The starting design is a nanobody modelled against an SRPBCC family protein, where it covers a largely nonpolar patch made of a helix, strand residues and neighbouring loops. Every structure and binding effect described here comes from computation, not measurement.

Target sequence: MPKQRIAITQDFPASRDAVFAHLTDHNKVGPILGAKMERIKDGDDAPNGVHSVRKVSIGPLSFEETVVRHEPPARMEYTVTSKAPIKNHRGIMLFEDTSDGCRLHYEILFDGRLPFTGGLIRKQLEAAIRKGLSRYARSLA

Starting nanobody: QVQLQESGGGLVQAGGSLRLSCAASGNDFSPFPVGWYRQAPGKEREFVAAITGDGSTNYADSVKGRFTISRDNAKNTVYLQMNSLKPEDTAVYYCASGIDGYWGQGTQVTVSS

Here is the predicted structure of the unmutated complex.
Amino acid sequence: MPKQRIAITQDFPASRDAVFAHLTDHNKVGPILGAKMERIKDGDDAPNGVHSVRKVSIGPLSFEETVVRHEPPARMEYTVTSKAPIKNHRGIMLFEDTSDGCRLHYEILFDGRLPFTGGLIRKQLEAAIRKGLSRYARSLA
Amino acid sequence: QVQLQESGGGLVQAGGSLRLSCAASGNDFSPFPVGWYRQAPGKEREFVAAITGDGSTNYADSVKGRFTISRDNAKNTVYLQMNSLKPEDTAVYYCASGIDGYWGQGTQVTVSS
Repeated sequence: MPKQRIAITQDFPASRDAVFAHLTDHNKVGPILGAKMERIKDGDDAPNGVHSVRKVSIGPLSFEETVVRHEPPARMEYTVTSKAPIKNHRGIMLFEDTSDGCRLHYEILFDGRLPFTGGLIRKQLEAAIRKGLSRYARSLA
Repeated sequence: QVQLQESGGGLVQAGGSLRLSCAASGNDFSPFPVGWYRQAPGKEREFVAAITGDGSTNYADSVKGRFTISRDNAKNTVYLQMNSLKPEDTAVYYCASGIDGYWGQGTQVTVSS
């Protein structure tokens, strides 16, 4: 089991379909998650579906993530599939309806490639994602 | 593909200071975490300090307040400023890059009482 875990719950005042579509669009989600992102390979049955690949860029750092599960509007999972400062990575987005919109449960598991760097990466990544998701939720209100 | 070279080690009296450098050639490692680790004779390698590409840092409890890690991305170099040195800090100090896990050759720090 990877040693680092991020777990975020975020409510949105918008439909689950709309939020799912936005947060799983590789060409739109980057600013929300604190990175530049671009779809570089379409998925098997849909552009952002299973086996689609996105290039993630944070300054001069770049790496690739591949979607491994895509069940709109409820679930998307992805993993890092290129050289990166993290390993054993899985991202999991689960969406459910609420009375006022929808709720995201977002889990990210990984290890740092260097010893004792995983916790530092986790803190920075979690802070950026929480801030971006909160800002996105406010933009929908 | 990243080649790392530590420098700045030496012999110093207790209470003294040294500044270690970790210079990279080949690839730019500025976006990746860099860590300093040390190994004293007969002991296991231990963590000293790490810095991310955006400048966030982490320190072992034994060095907090005495050591400062920093980076100069224009020079592709990471530094470890070591103040208030103690004999217990005597070790070979290694740097490593988070892009590929390469380690430097190490630089010896010896703190005399």

Residues are numbered sequentially along each chain, not by an antibody scheme. In the binder's CDR1, P31 rests against target P60 and L61, F32 against L61 and P85, and P33 against P85, T117 and I121. From CDR2, T52 and N58 meet L120 on the target helix, while A96 of CDR3 meets target L114. The framework takes part too: Y37 lies against target P115 and hydrogen-bonds to its backbone, and F47 contacts target F116.

Each mutant makes one replacement in the best design so far and is compared with it. Only improvements are carried forward.

What happens when G98A adds a methyl group in CDR3? Predicted affinity stays about the same, so glycine remains. G98 only grazes target A84, P85, R113 and L114, and alanine makes similarly faint contact with P85, L114 and T117. Binder P31 also loses target P60. The methyl appears to find no snug place.

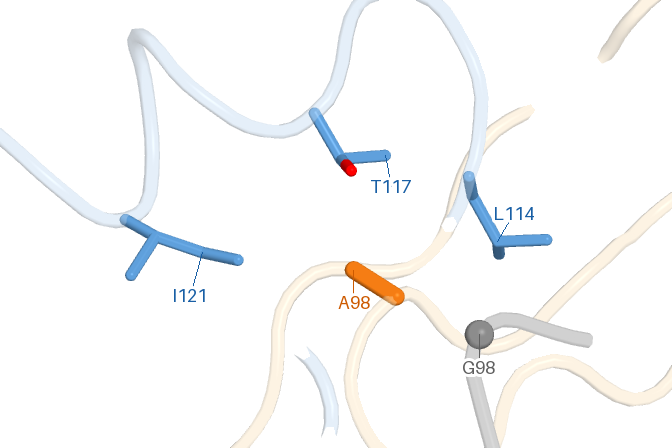
Close-up of G98A, with the old residue in gray, the new side chain in orange and target L114, T117 and I121 in blue. Dashes in these pictures mark polar contacts in a single prediction; the text goes by what most predictions agree on, which may be fewer bonds.

Does shortening a CDR2 side chain with I51V matter? Computed binding is essentially unchanged, and the replacement is not kept. I51 has only a glancing contact with target L120. The mutant cannot be placed reliably, so its contacts offer no explanation.

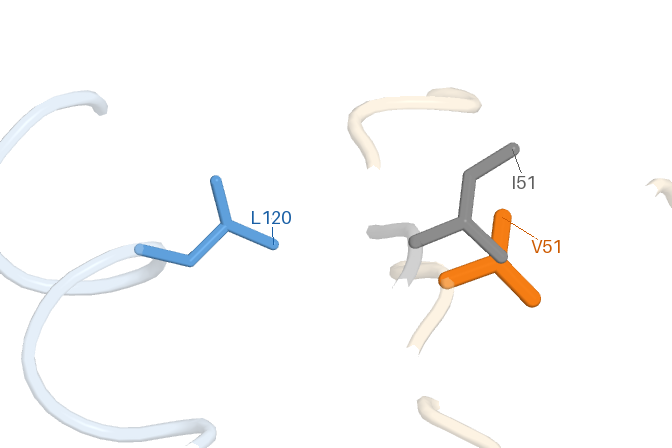
I51V is shown with target L120.

How does P31Y, an aromatic ring in place of a CDR1 proline, fare? Predicted affinity increases, and this becomes the best design so far. Proline lies against target P60 and L61, whereas tyrosine keeps only P60, so the contacts alone do not explain the gain. Aromatic rings often stack well on proline, and a better fit to P60 is one possibility.

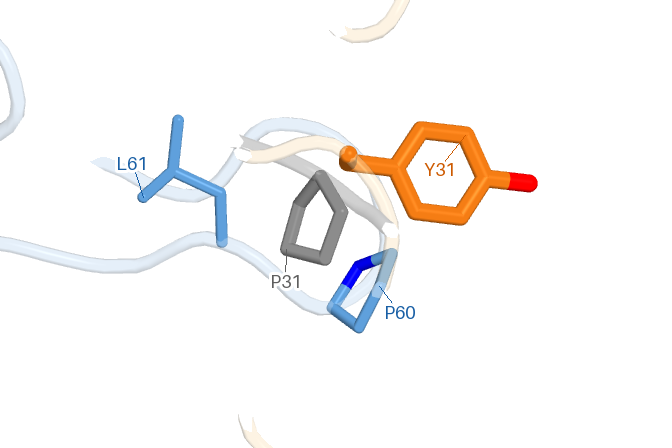
P31Y is shown with target P60 and L61.

What follows when D100A removes a negative charge from CDR3? Computed binding goes down, and aspartate stays. D100 sits against K83 in a target loop, so the replacement may remove a favorable pairing of opposite charges. That reading is tentative, because the mutant's position on the target is uncertain.

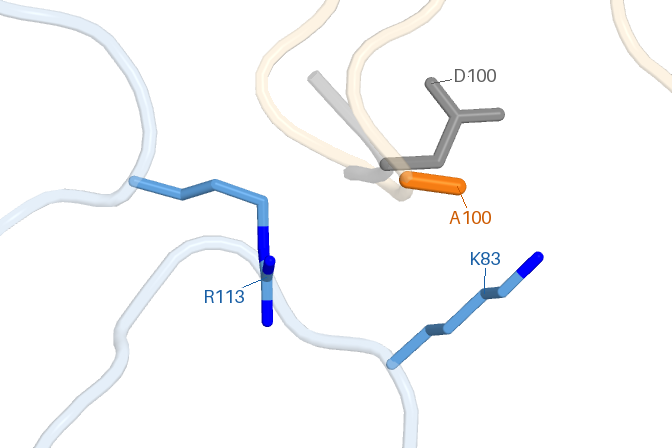
D100A appears with target K83 and R113.

What does T52I do in CDR2? Predicted affinity increases greatly, and I52 joins Y31 in the best design so far. Threonine contacts only target L120, while isoleucine reaches L120, I121 and Q124 along the helix. Both side chains branch near the backbone, but isoleucine is longer and has no hydroxyl. It probably buries more of the helix's nonpolar face, outweighing the lost contact between binder P33 and target T117.

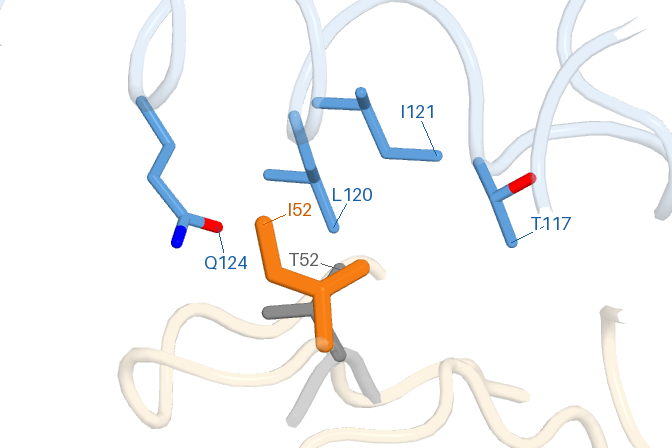
T52I is drawn with target T117, L120, I121 and Q124.

How does I52V, one carbon smaller, compare? It is inferior by the score, so isoleucine stays. Valine contacts target T117 and L120 but no longer reaches I121 or Q124. Since it is also branched and nonpolar, the difference suggests that reach along the helix matters.

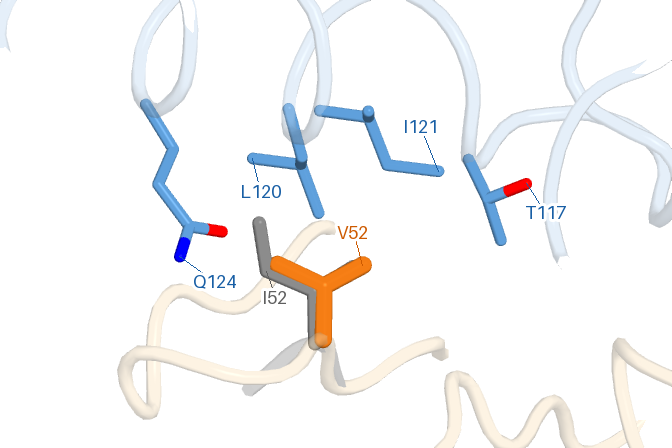
I52V is drawn with target T117, L120, I121 and Q124.

What is the effect of D28F in CDR1? Predicted affinity decreases, and the mutant is set aside. Aspartate rests against target P60, but phenylalanine finds no lasting partner. Binder S30, which has touched P60 since T52I, also loses that contact, although binder P33 regains target T117. A nonpolar ring presumably offers little unless it lands on the target.

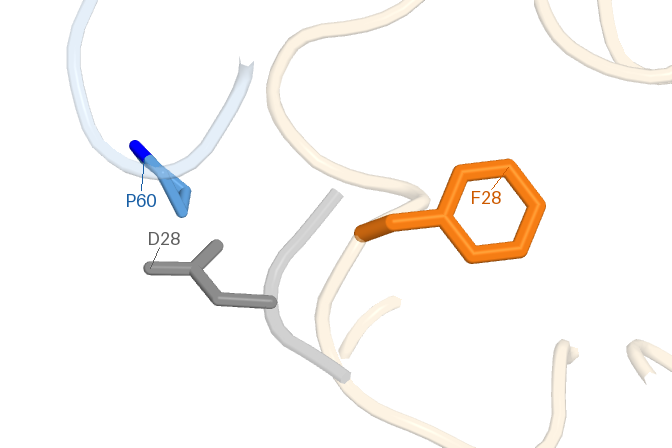
D28F is shown with target P60.

What if Y31W enlarges the CDR1 ring? Computed binding goes down, and tyrosine is retained. In the best design so far, Y31 lies against target G59 and P60. Tryptophan contacts I58 and P60 instead, and binder S30 loses P60. The larger ring may sit less comfortably against this turn of the target.

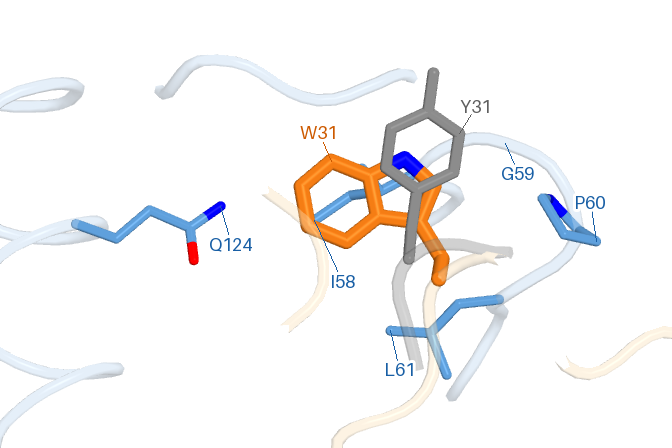
Y31W appears with target I58, G59, P60, L61 and Q124.

How does the design respond to D54S in CDR2? Its predicted affinity decreases, so D54 stays. Aspartate leans against target Q124, and serine forms a hydrogen bond to the same residue. Meanwhile binder D28 and S30 both lose target P60. The new bond, which must compete with water, apparently does not make up for what is lost.

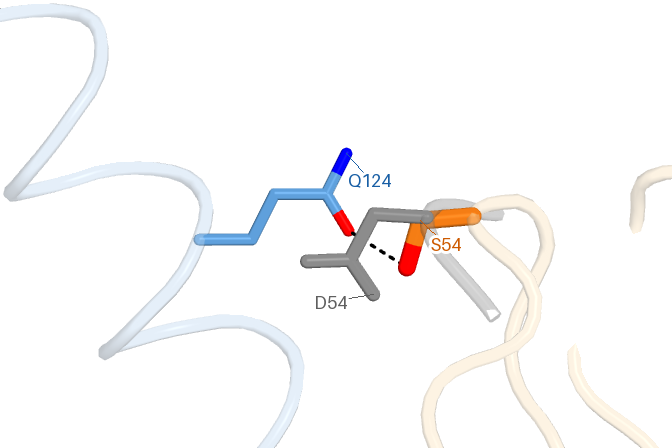
D54S is shown with target Q124.

What comes of putting a polar amide in CDR2 with I52N? Computed binding goes down sharply, and the replacement is dropped. Asparagine still touches target L120 and hydrogen-bonds to its backbone and to Q124. However, the contact with I121 disappears, as does that of binder S30 with target P60. At this position, nonpolar cover for the helix seems worth much more than added hydrogen bonds.

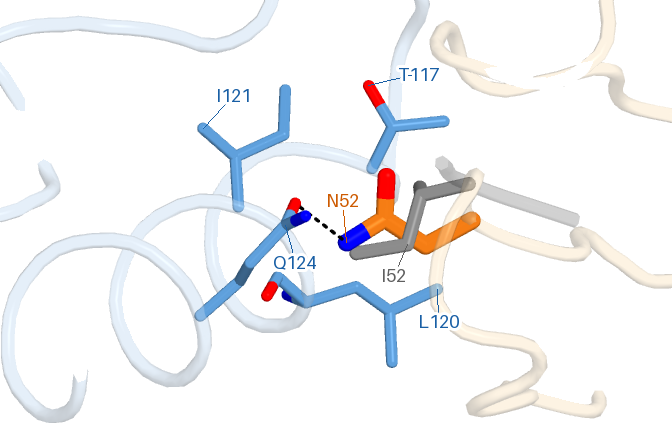
I52N is drawn with target T117, L120, I121 and Q124.

Does D28E, the same charge on a longer CDR1 side chain, make a difference? The mutant is inferior by the score and is not kept. Glutamate only brushes target P60, while binder S30 loses P60 and binder D100 loses target K83. Negative charge alone therefore seems insufficient, and aspartate's shorter shape may matter.

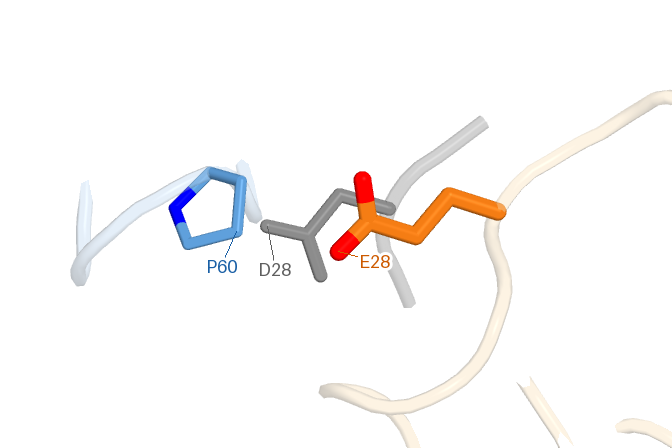
D28E is shown with target P60.

What happens when G53W puts the largest side chain where CDR2 had none? Computed binding goes up, and W53 is carried forward with Y31 and I52. Glycine has no persistent contact with the target. Tryptophan reaches the target's strand residues I58 and L61, loop residue P85, and helix residues I121 and Q124, and also hydrogen-bonds to Q124. Its broad ring probably fills unused space between these elements, combining nonpolar burial with a polar bond.

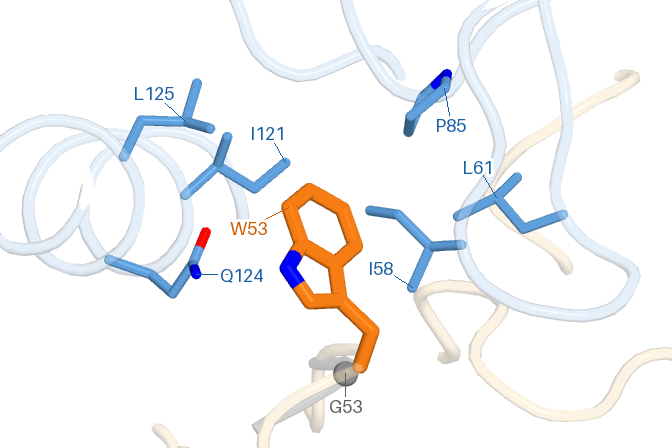
G53W appears with target I58, L61, P85, I121, Q124 and L125.

What does removing a small CDR1 side chain with S30G do? Predicted affinity decreases, so serine remains. S30 rests against target P60, which glycine merely skims, and binder I99 in CDR3 loses target P85. Besides giving up direct contact, glycine may make the loop more flexible and costlier to hold in place.

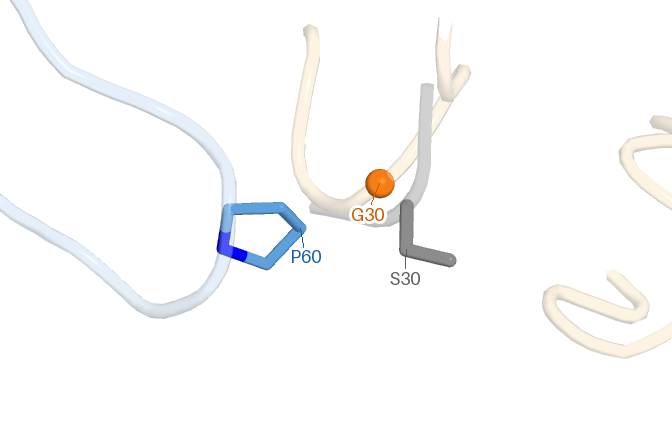
S30G is shown with target P60.

And if D28A trims the CDR1 aspartate to a methyl? Computed binding goes down, and D28 stays. Alanine fails to hold the contact with target P60, and binder Y31 loses a contact it now makes with target I58. Aromatic, longer and smaller replacements all fall short here, suggesting that aspartate suits both the space beside P60 and the shape of CDR1.

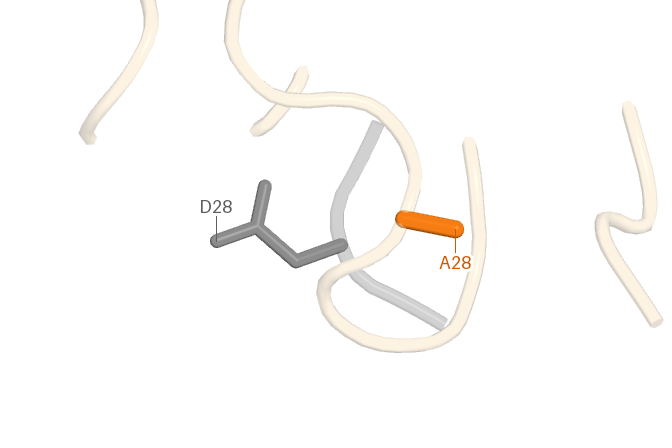
D28A is shown with the old binder laid onto the new pose and no target residue near enough to draw.

Where does N58T in CDR2 leave the design? It is about level by the score, so asparagine is kept. In the best design so far, N58 touches target L120 and hydrogen-bonds to the backbone of F116. Threonine keeps L120 but gives up the bond, while binder W53 gains target L125 and binder S56 gains target L120. These changes may roughly cancel.

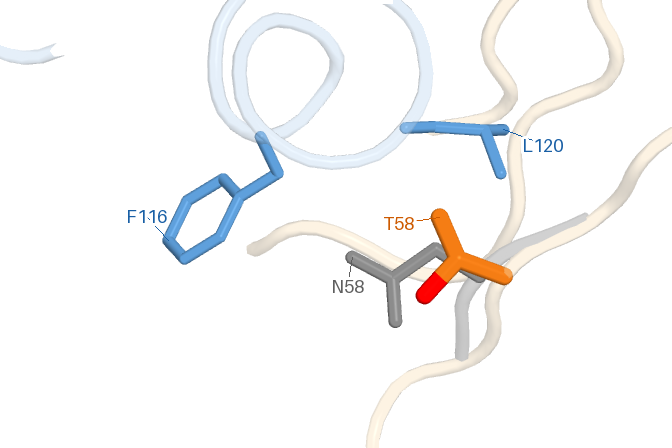
N58T appears with target F116 and L120.

How does a flexible, unbranched side chain do in CDR2, as in I52M? Predicted affinity decreases steeply, and isoleucine is retained. Methionine keeps isoleucine's current partners, target L120 and I121, and adds T117. Binder D54 and S56 also gain hydrogen bonds to target Q124. In CDR1, however, D28 and S30 lose target P60 and Y31 loses target I58. The longer side chain may shift how the nanobody sits, at CDR1's expense.

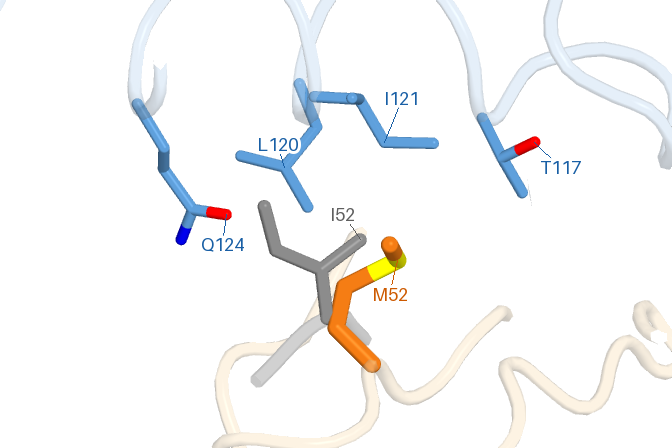
I52M is drawn with target T117, L120, I121 and Q124.

What about an aromatic ring at the same position, I52Y? This mutant is far inferior by the score and is discarded. Tyrosine likewise adds target T117 to L120 and I121, and binder W103 gains target P115, but the same CDR1 contacts vanish as with methionine. The shared pattern suggests that extra reach or bulk here disturbs the fit elsewhere.

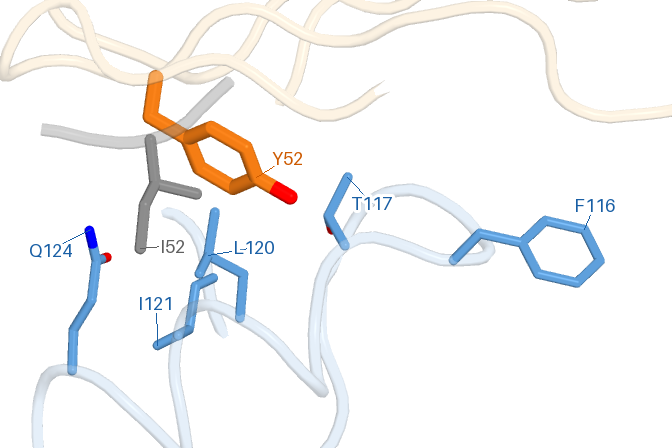
I52Y is drawn with target F116, T117, L120, I121 and Q124.

The best design overall carries P31Y, T52I and G53W. Its predicted affinity is far higher than that of the starting nanobody, and its interface is modelled with confidence.

Final sequence: QVQLQESGGGLVQAGGSLRLSCAASGNDFSYFPVGWYRQAPGKEREFVAAIIWDGSTNYADSVKGRFTISRDNAKNTVYLQMNSLKPEDTAVYYCASGIDGYWGQGTQVTVSS

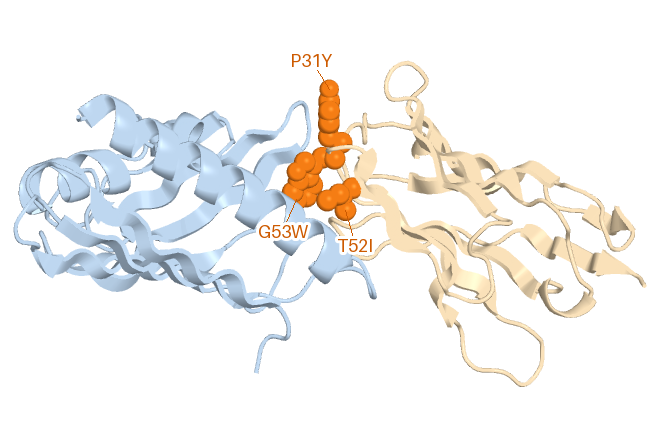
The whole final complex has the target in pale blue, the binder in pale orange and the side chains from P31Y, T52I and G53W as orange spheres.

The predictions favor a binder that covers the target helix while staying close to the turn at target P60. Binder position 52 does best with a branched, nonpolar side chain of isoleucine's size against target L120 and I121. Position 53 benefits from a tryptophan that bridges the helix to target I58, L61 and P85. Around P60, the preferred binder residues are aspartate at 28, serine at 30 and tyrosine at 31. Aspartate is also favored at 54, beside target Q124, and at 100.

Other binder residues complete the modelled interface. F32 and P33 meet target L61 and P85, I99 lies against target L61 and the K83 to P85 loop, and Y37, F47, N58 and A96 hold the target loop from L114 to F116. Of these, only N58 is varied, and it tolerates threonine.

The predictions argue against a polar, shorter, longer or aromatic side chain at binder position 52, tryptophan at 31, and glycine at 30. They also caution against judging a replacement by its new hydrogen bonds or local contacts alone, since such gains repeatedly come with lower computed binding when binder D28 or S30 loses touch with target P60.